User: The target is a phage tail assembly protein from Brevundimonas, and the binder is a nanobody, numbered sequentially.

Target: MSDTELQSGDDEAPAFERGVDDNGRAWVKVPLQRPLQRADNKYDHVIVRAPLGSDYQGTSLSAIHQADYNALCVVIPRITEPVIHKQDLQRMPSDDLAMISGEVVAFLYTRAQRRQLGLTE

Starting binder: QVQLQESGGGLVQPGGSLRLSCAASGFPFRILNFRWYRQAPGEEREFVAFISNVLDGTNYADSVKGRFTISRDNGKNTLYLQMNSLKPEDTAVYFCVAQLSSRILSWGQGTQVTVSS

The two are predicted to dock like this:
């Protein structure tokens, strides 16, 4: 019990539900510290879907791989449910932004690369 | 695998300052989020500070807010913690942590900070 630093589960838990939809498109459910307000609905999470080629139009894979904020503002609205607009990103708490951006970047790696880099599951 | 090496710890008098460094390798530094944690003897590990890979957004534990500043230098692959106005209560082993999204990729081995007269 006194060795909580040796138990990596509190901050390392694989927190996010993931899957593949009927069309083979990967997704991840990202919980939000600050819920997203949409009309009469309040969302305590968003679904982030694997970007398709058209989702990158107007930016580049290299910019996304670098977690460039302007690039993320182009791609994130196209791949999130509910839609996260640029204005939402501008006011988003740093922890939420870090979680979403990390999942977007992770989609750029193949399954083999994710295993090699320790990003699986 | 991400490898993290802390440095800069030591003995300092109350009111003094220290700057911790955490050099990272083995993974693209710019896409990682970083945290500092600390653990005093007989206590649970405690969150200290967070820095995002996007716009360098930060967050701090209430106990250090206004005294500690987390920062990063993507060109040097190095994370920093500037600790000012140090108190005996800040005495602990300080760990850096690298994350991608919610996944912790690595912990540093820790560096000792001792604030004592």
């Amino acid at each position: 019990m006194s060795d909580t630093e040796l138990q990596s589960g509190d901050d390392e838990a694989p927190a996010f539900e993931r899957g593949v939809d009927d069309n083979g498109r990967a997704w991840v459910k990202v919980p939000l510290q600050r819920p997203l307000q949409r009309a009469d609905n309040k969302y305590d999470h968003v679904i982030v879907r694997a970007p398709l080629g058209s989702d990158y139009q107007g930016t580049s894979l290299s910019a996304i791989h670098q977690a460039d904020y302007n690039a993320l503002c182009v791609v994130i609205p196209r791949i999130t449910e509910p839609v996260i607009h640029k204005q939402d990103l501008q006011r988003m708490p740093s922890d939420d932004l870090a979680m979403i951006s990390g999942e977007v970047v992770a989609f750029l790696y193949t399954r083999a690369q994710r295993r090699q880099l320790g990003l699986t599951e | 695998q991400v490898q993290l090496q802390e440095s800069g710890g030591g003995l300092v008098q109350p009111g003094g300052s220290l700057r911790l460094s955490c050099a990272a390798s083995g993974f693209p530094f710019r896409i990682l989020n970083f945290r500092w944690y600390r653990q005093a003897p007989g206590e649970e590990r405690e969150f200290v500070a967070f820095i995002s890979n996007v716009l360098d957004g930060t967050n701090y534990a209430d106990s250090v807010k206004g005294r500690f500043t987390i920062s990063r230098d993507n060109g040097k692959n190095t994370l920093y913690l500037q600790m000012n106005s140090l108190k005996p209560e800040d005495t602990a082993v300080y760990f850096c942590v690298a994350q991608l999204s919610s996944r912790i990729l690595s912990w540093g081995q820790g560096t000792q900070v001792t604030v004592s007269s």

None of these binders has been made or tested, so all structures and outcomes are predictions.

Does predicted binding survive Ser52Asn and Leu100Gln intact? Binder Ser52 in CDR2 grazes target Ser94 and Ala98, and binder Leu100 in CDR3 rests against target Leu119.

Expert: No, it is predicted to weaken, so the start remains the baseline. No reliable pose emerges. Glutamine may be too polar a partner for the target's leucine, though either mutation could be responsible.

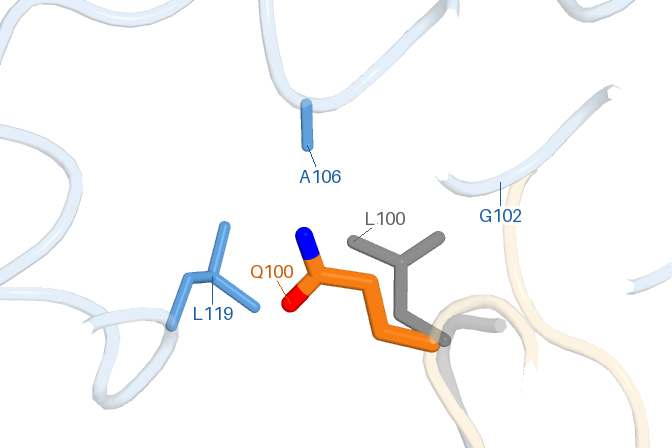
Leu100Gln on the earlier pose near target Gly102, Ala106 and Leu119, with the old side chain gray, the new one orange and the target blue. The close-ups each come from a single predicted structure, whose polar contacts are dashed; the description keeps to bonds found in a majority of the models.

User: What is the expected effect of Ser52Leu with Leu105Lys? Binder Ser52 skims the target, while Leu105 in CDR3 leans on target Leu119.

Expert: They are expected to enhance binding, and both enter the baseline. The pose shifts, binder Leu52 meets target Leu97 and Ala98, and binder Lys105 has no stable partner. Leucine plausibly fills a nonpolar patch that serine hardly reaches, but its contribution isn't isolated.

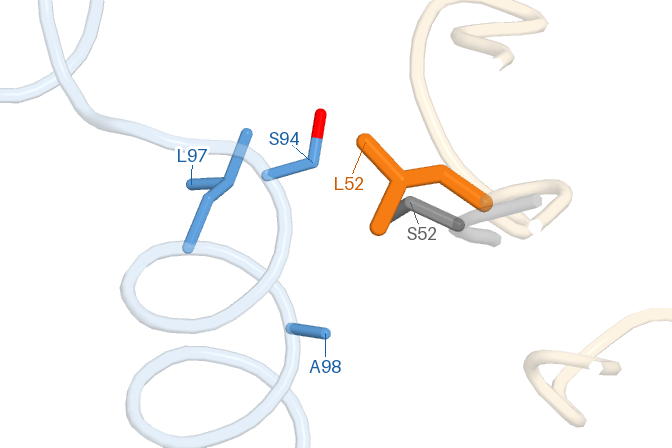
Ser52Leu beside target Ser94, Leu97 and Ala98.

User: Do Val54Tyr and Ile104Trp damage the interface? Binder Val54 in CDR2 sits against target Ala67, Tyr69 and Leu97, and binder Ile104 in CDR3 against target Leu119.

Expert: Yes, predicted binding suffers badly, and both are dropped. The binder has no dependable placement. Large rings may crowd places that suit compact, branched side chains.

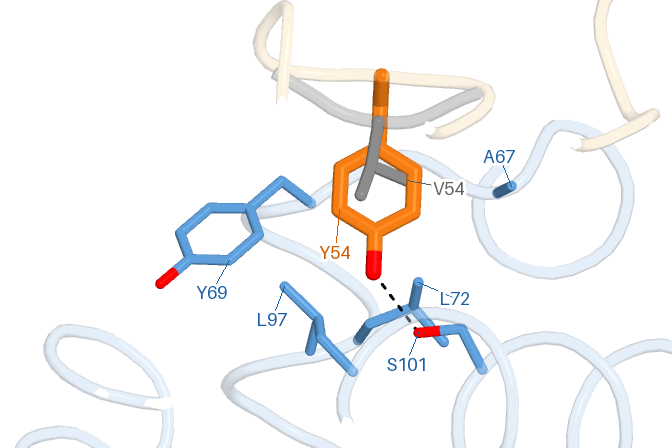
Val54Tyr among target Ala67, Tyr69, Leu72 and Leu97.

User: With Phe27Tyr and Ser102Leu, is the binder expected to hold on any differently? Its Phe27 in CDR1 contacts target Tyr109, Leu117 and Leu119. Its Ser102 in CDR3 touches target Phe16 and hydrogen-bonds to target Arg18 and Glu103.

Expert: Yes, it is predicted to lose much of its hold, so the baseline stays. The pose is uncertain. Leucine cannot make serine's side-chain hydrogen bonds, and tyrosine adds a hydroxyl to a greasy patch. Either could be costly.

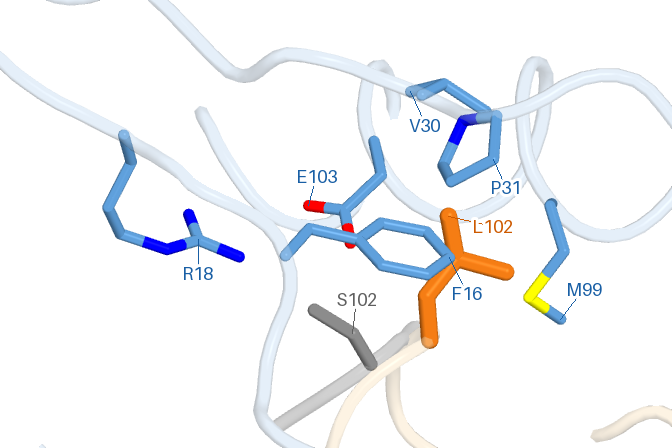
Ser102Leu on the earlier pose, near target Phe16, Arg18 and Glu103.

User: Is Ser102Leu paired with Arg103Tyr predicted to bind less well than the baseline? Binder Arg103 touches target Arg18 and Glu121, bonds through its backbone to target Thr120, and lies near the positive charges of target Arg18 and Arg114.

Expert: Yes, far less well by prediction, and neither is kept. There is no trustworthy pose. Any relief of charge repulsion seems insufficient. Both designs with Ser102Leu fare poorly, which suggests the serine matters, although it never changes alone.

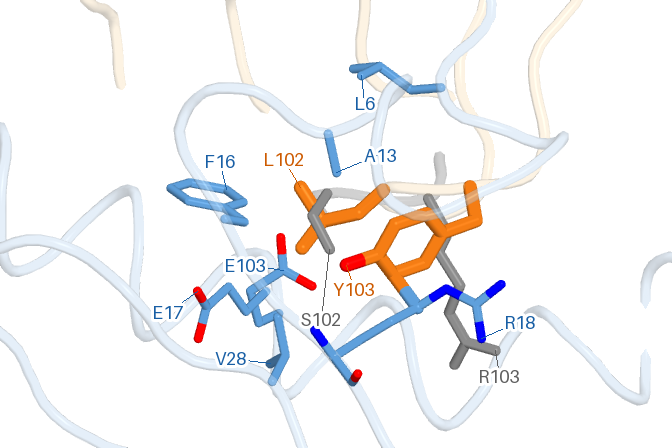
Arg103Tyr and Ser102Leu near target Phe16, Arg18 and Glu103.

User: Does modelled binding survive Arg30Ile and Lys105Thr intact? Binder Arg30 in CDR1 only brushes target Gln66, and binder Lys105 has no lasting contact.

Expert: No, it is predicted to weaken sharply, so both are discarded. No convincing pose appears, and such sparse contacts don't explain the loss.

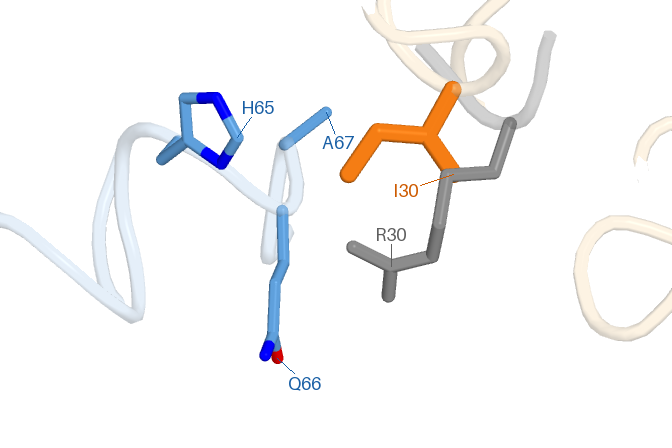
Arg30Ile beside target His65, Gln66 and Ala67.

User: What should I expect from Arg30Asn with Leu55Gly? Alongside binder Arg30's light contact, Leu55 in CDR2 lies against target Tyr69.

Expert: Binding is expected to diminish greatly, which leaves the baseline as it is. The complex cannot be placed reliably. Glycine removes the side chain that covers the target's ring and may loosen the loop, though the asparagine could also contribute.

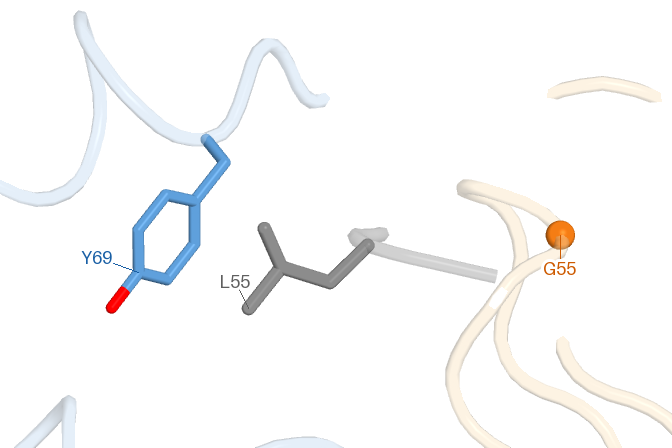
Leu55Gly on the earlier pose, next to target Tyr69.

User: Do Asn53Thr and Lys105Ser harm the interface? Binder Asn53 in CDR2 just reaches target Ala67, and binder Lys105 still lacks a regular partner.

Expert: Yes, predicted binding suffers heavily, and neither is adopted. There is no firm pose, and the old contacts offer little explanation. As with Lys105Thr, the loss of positive charge is only a possible factor.

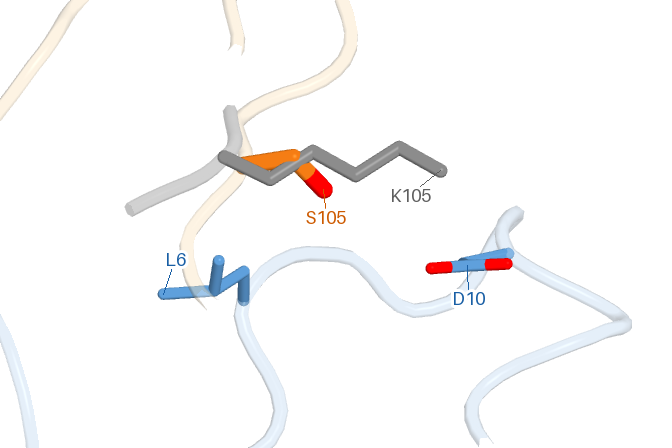
Lys105Ser near target Leu6 and Asp10.

User: Does the computed hold change with Arg30Ser and Ile31Gly? Binder Arg30 grazes target Gln66, and its CDR1 neighbor Ile31 contacts target Gln66, Ala67 and Tyr109.

Expert: Yes, the predicted hold is much weaker, so both are set aside. The pose is unresolved. Glycine may cost both nonpolar contact and loop rigidity. Designs replacing Arg30 keep faring poorly, though always with another mutation present.

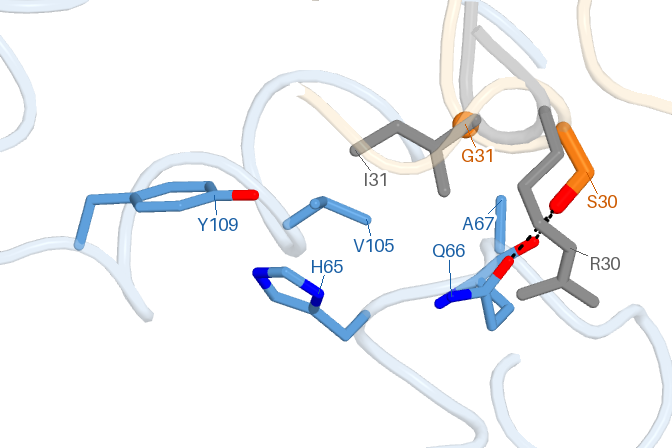
Ile31Gly and Arg30Ser near target Gln66, Ala67 and Tyr109.

User: Would Ile31Pro with Ile104Phe be expected to bind less well than the baseline? They replace the binder isoleucines facing the target's Gln66 region and Leu119, respectively.

Expert: No, this design is predicted to bind better and becomes the baseline. In a shifted pose, binder Pro31 meets target Val105, binder Phe104 keeps the contact with target Leu119, and binder Ser101 gains a hydrogen bond to the target's Met99 backbone. Proline may steady CDR1, and phenylalanine may cover the leucine well without tryptophan's bulk. The credit can't be divided.

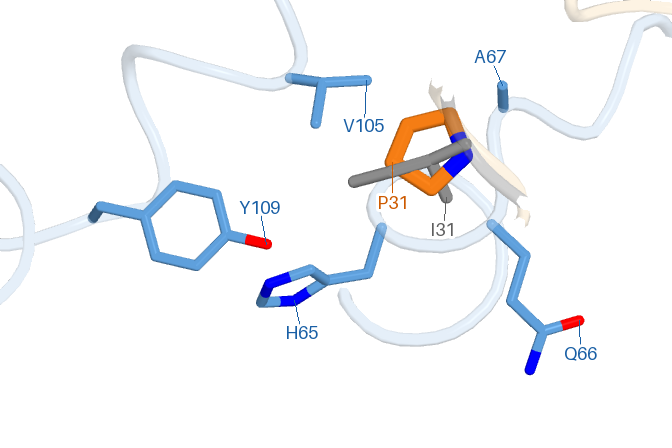
Ile31Pro near target Gln66, Ala67, Val105 and Tyr109.

User: Does predicted binding come through Gly26Ser and Val54Thr intact? Binder Gly26 in CDR1 skims target Leu117, and binder Val54 nestles among target Ala67, Tyr69 and Leu97.

Expert: No, modelled binding weakens greatly, and neither carries forward. Binder Ser26 still only skims the target. Binder Thr54 hydrogen-bonds to the backbone of target Ala67 and Tyr69 but loses target Leu97. The bonds from binder Ser101 to target Met99 and from binder Arg45 to target Asp11 also disappear. New hydrogen bonds may not repay the cost of putting a hydroxyl in a nonpolar site.

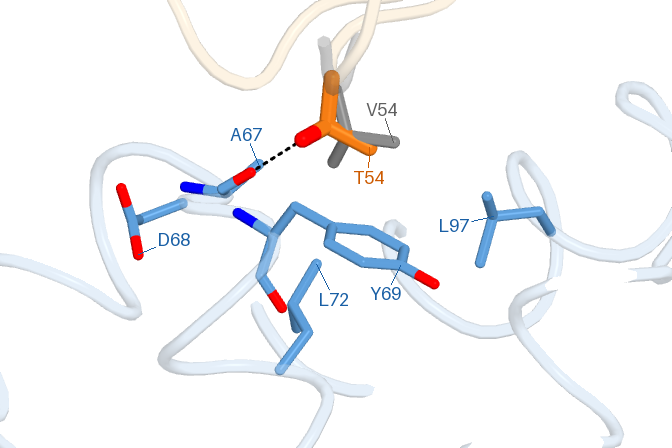
Val54Thr among target Ala67, Tyr69 and Leu97.

User: What is the expected effect of Phe50His with Ser101His? Binder Phe50 in CDR2 lightly touches target Ser94, Asp95 and Ala98. Binder Ser101 in CDR3 fits against target Met99, Gly102 and Glu103, hydrogen-bonding to the Met99 backbone and to Glu103.

Expert: They are expected to diminish binding greatly, so the baseline stands. The pose moves. Binder His50 gains a hydrogen bond to target Asp95, while binder His101 rests on target Glu103, Ala106 and Leu119 without serine's bonds. Binder Arg103 loses its salt bridge to target Glu103. Histidine is probably too large for the serine's place against the helix.

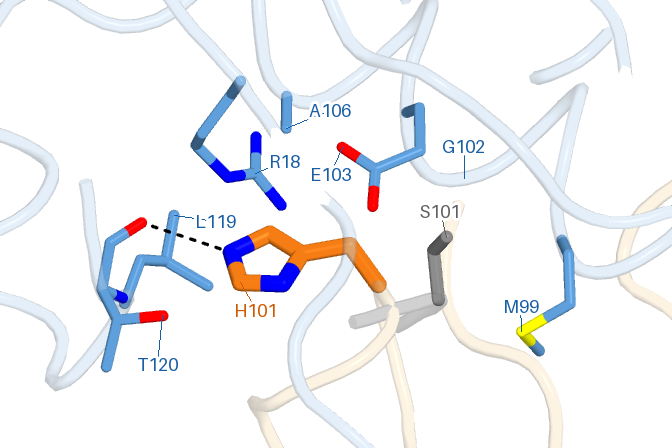
Ser101His near target Met99, Glu103, Ala106 and Leu119.

User: Do Asn33Asp and Asn53Ala damage the interface? Binder Asn33 in CDR1 grazes target Ala98. Binder Asn53 now presses on target Ala67 and hydrogen-bonds to the target's own Ser101.

Expert: No, predicted binding benefits greatly, and both join the baseline. Binder Asp33 still just grazes target Ala98. Binder Ala53 gives up the hydrogen bond and only brushes target Ala67, which binder Val54 no longer contacts. These changes don't explain the gain. Alanine might spare the cost of burying an amide, but neither mutation appears alone.

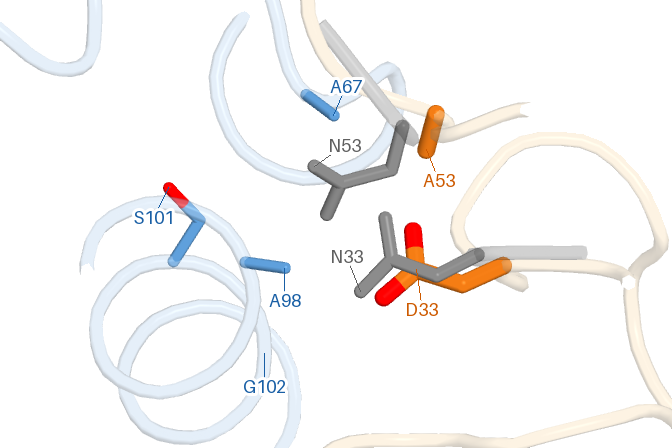
Asn53Ala and Asn33Asp near target Ala67, Ala98 and Ser101.

User: Is the binder expected to hold on differently with Phe27Met and Pro28Ser? Its Phe27 lies against target Tyr109, Leu117 and Leu119, and its Pro28, also in CDR1, against target His65 and Leu117.

Expert: Yes, it is predicted to lose considerable hold, and both are rejected. The pose shifts, binder Met27 misses target Leu119, and binder Ser28 retains only a faint touch on target His65. Two rigid rings probably fit this largely nonpolar surface better than their flexible replacements.

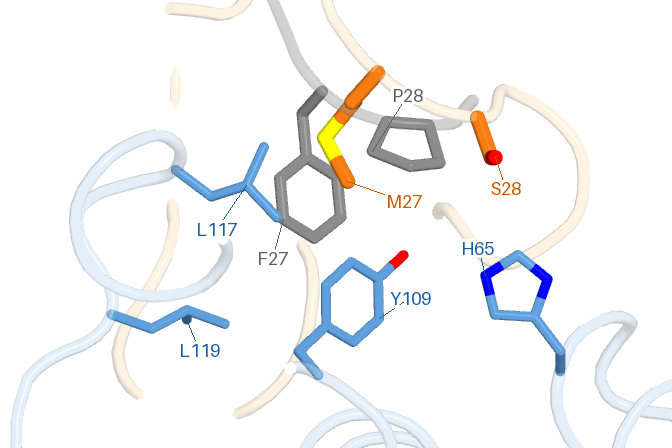
Phe27Met and Pro28Ser near target His65, Tyr109, Leu117 and Leu119.

User: Is Pro31Lys with Ser101Gly predicted to bind less well than the baseline? Binder Pro31 touches target Val105, and binder Ser101 bonds to target Met99 and Glu103.

Expert: Yes, far less well in the prediction, so neither stays. No credible pose results. Lysine brings charge toward a nonpolar contact, and glycine lacks serine's hydroxyl, so smallness alone may not suffice at binder position 101.

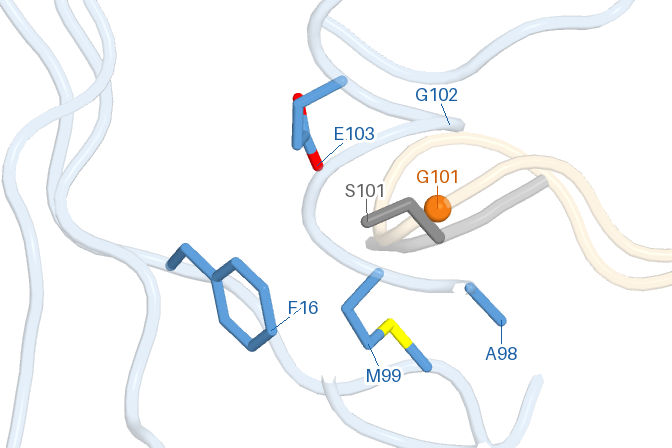
Ser101Gly beside target Met99, Gly102 and Glu103.

User: Does computed binding survive Pro28Val and Arg103Pro intact? Binder Pro28 contacts target His65 and Leu117. Binder Arg103 touches target Arg18 and Ala106, forms a salt bridge with target Glu103, and bonds through its backbone to target Thr120.

Expert: No, it is predicted to weaken severely, and the baseline is unchanged. In the altered pose, binder Val28 keeps only target Leu117, and binder Pro103 touches only target Ala15. Proline has neither a charge nor a backbone NH, which plausibly explains the missing salt bridge and hydrogen bonds.

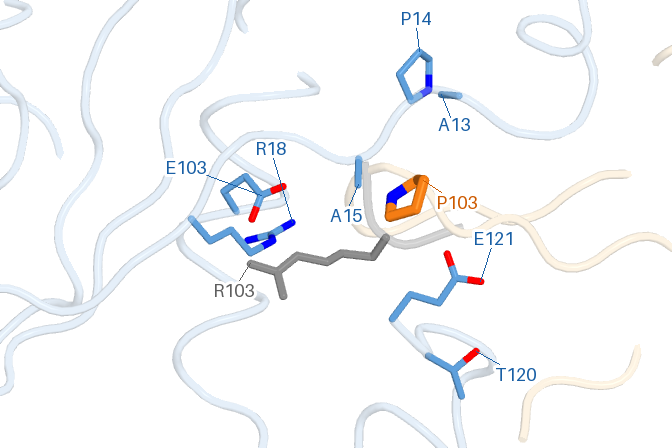
Arg103Pro near target Ala15, Arg18, Glu103 and Thr120.

User: What is expected of Leu55Met with Ser101Lys? Binder Leu55 covers target Tyr69, and binder Ser101 is tucked against target Met99, Gly102 and Glu103.

Expert: Binding is expected to fall steeply, so both are left out. The binder finds no settled position. Lysine could in principle pair with the target's glutamate, but it is probably too long for this spot. Methionine's share is unknown.

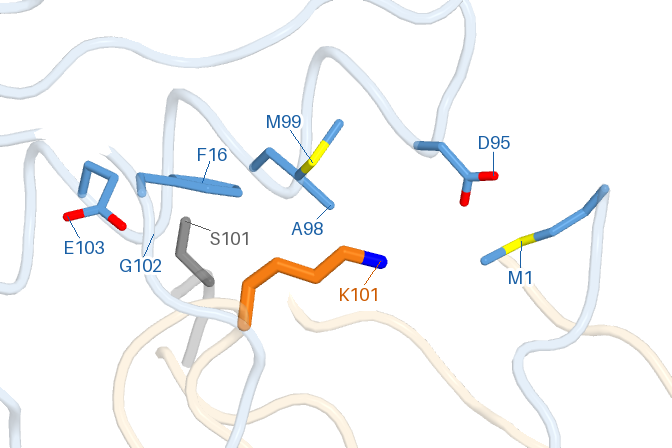
Ser101Lys near target Met99, Gly102 and Glu103.

User: Do Phe50Ile and Ser101Gln hurt the interface? Binder Phe50 now rests on target Ser94, and binder Ser101 has the same close, hydrogen-bonded fit.

Expert: Yes, predicted binding suffers greatly, and neither is retained. The pose is again unreliable. Glutamine can hydrogen-bond but needs more room. Together with the histidine, glycine and lysine designs, this suggests a need for both small size and a hydroxyl, although the partner mutations may contribute.

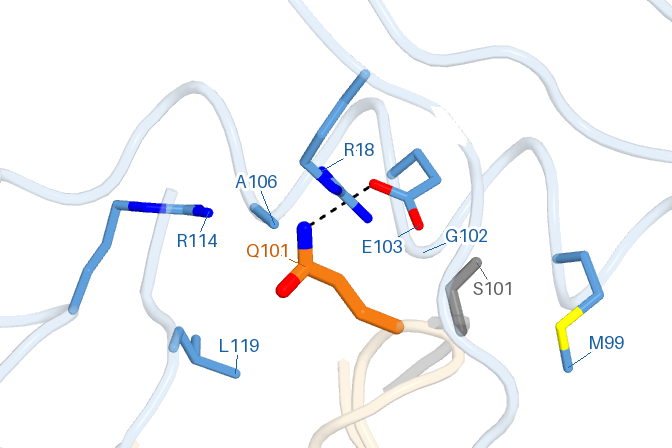
Ser101Gln near target Met99, Gly102, Glu103 and Ala106.

User: Does the predicted hold differ with Pro28Val and Leu52Phe? Binder Pro28 sits on target His65 and Leu117, and binder Leu52 on target Ser94 and Ala98.

Expert: Yes, the modelled hold is far weaker, so the baseline remains. The pose shifts. Binder Phe52 reaches the same partners as leucine, while binder Val28 merely grazes target Tyr109 and binder Phe27 loses target Leu119. Losing the proline may again unsettle CDR1, though the larger ring could also displace the binder.

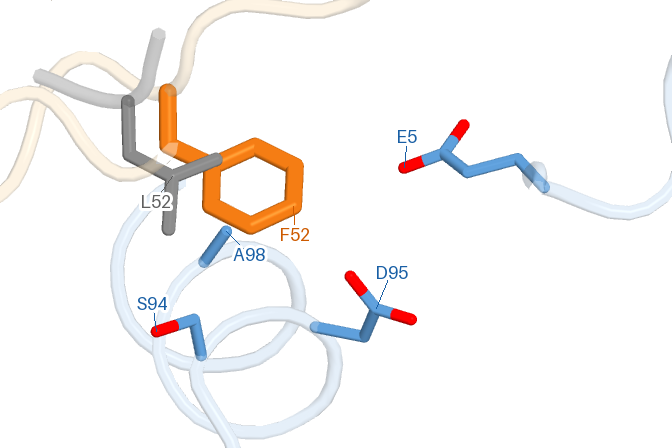
Leu52Phe beside target Ser94, Asp95 and Ala98.

User: Which design is best overall?

Expert: The one carrying Ile31Pro, Asn33Asp, Ser52Leu, Asn53Ala, Ile104Phe and Leu105Lys. It is predicted to bind far better than the start, with a confidently modelled interface.

Final binder: QVQLQESGGGLVQPGGSLRLSCAASGFPFRPLDFRWYRQAPGEEREFVAFILAVLDGTNYADSVKGRFTISRDNGKNTLYLQMNSLKPEDTAVYFCVAQLSSRFKSWGQGTQVTVSS

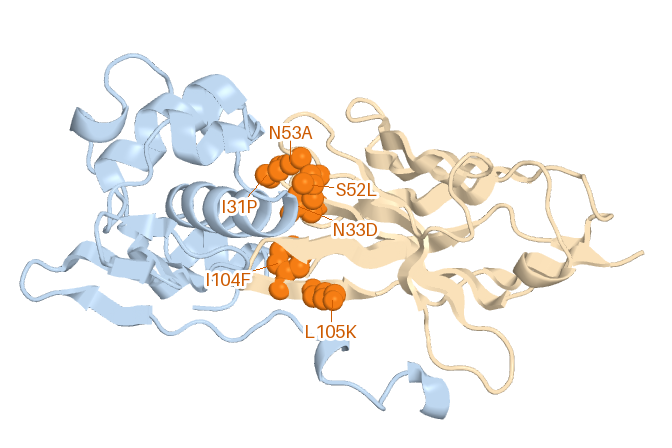
The whole final complex, with the target pale blue, the binder pale orange and side chains that differ from the start as orange spheres.

User: What does this target want from a binder?

Expert: The predictions favor a polar anchor in CDR3 flanked by nonpolar contacts, though paired mutations make each position's role an inference. The binder's small Ser101 and Ser102 hydrogen-bond to target Met99, Glu103 and Arg18, while binder Arg103 supplies a positive charge for target Glu103 and backbone bonds to target Thr120.

Around them, binder Phe27 and Pro28 present rings to the target's His65, Tyr109, Leu117 and Leu119 surface. Binder Pro31 meets target Val105, and binder Leu100 and Phe104 meet target Gly102 and Leu119. In CDR2, medium-sized aliphatic residues are favored: Leu52 by target Ser94 and Ala98, and Val54 and Leu55 by target Tyr69.

The predictions also favor keeping binder Arg30, Phe50 and Lys105, and the Asp33 and Ala53 pair, for less clear reasons. Framework Arg45 and Trp107 engage target Asp11 but are never varied.

The changes to avoid, by these predictions, are replacing the anchoring serines or Arg103, exchanging the CDR1 prolines for more flexible residues, putting bulky or polar side chains at binder positions 52 and 54, and trimming contact residues to glycine.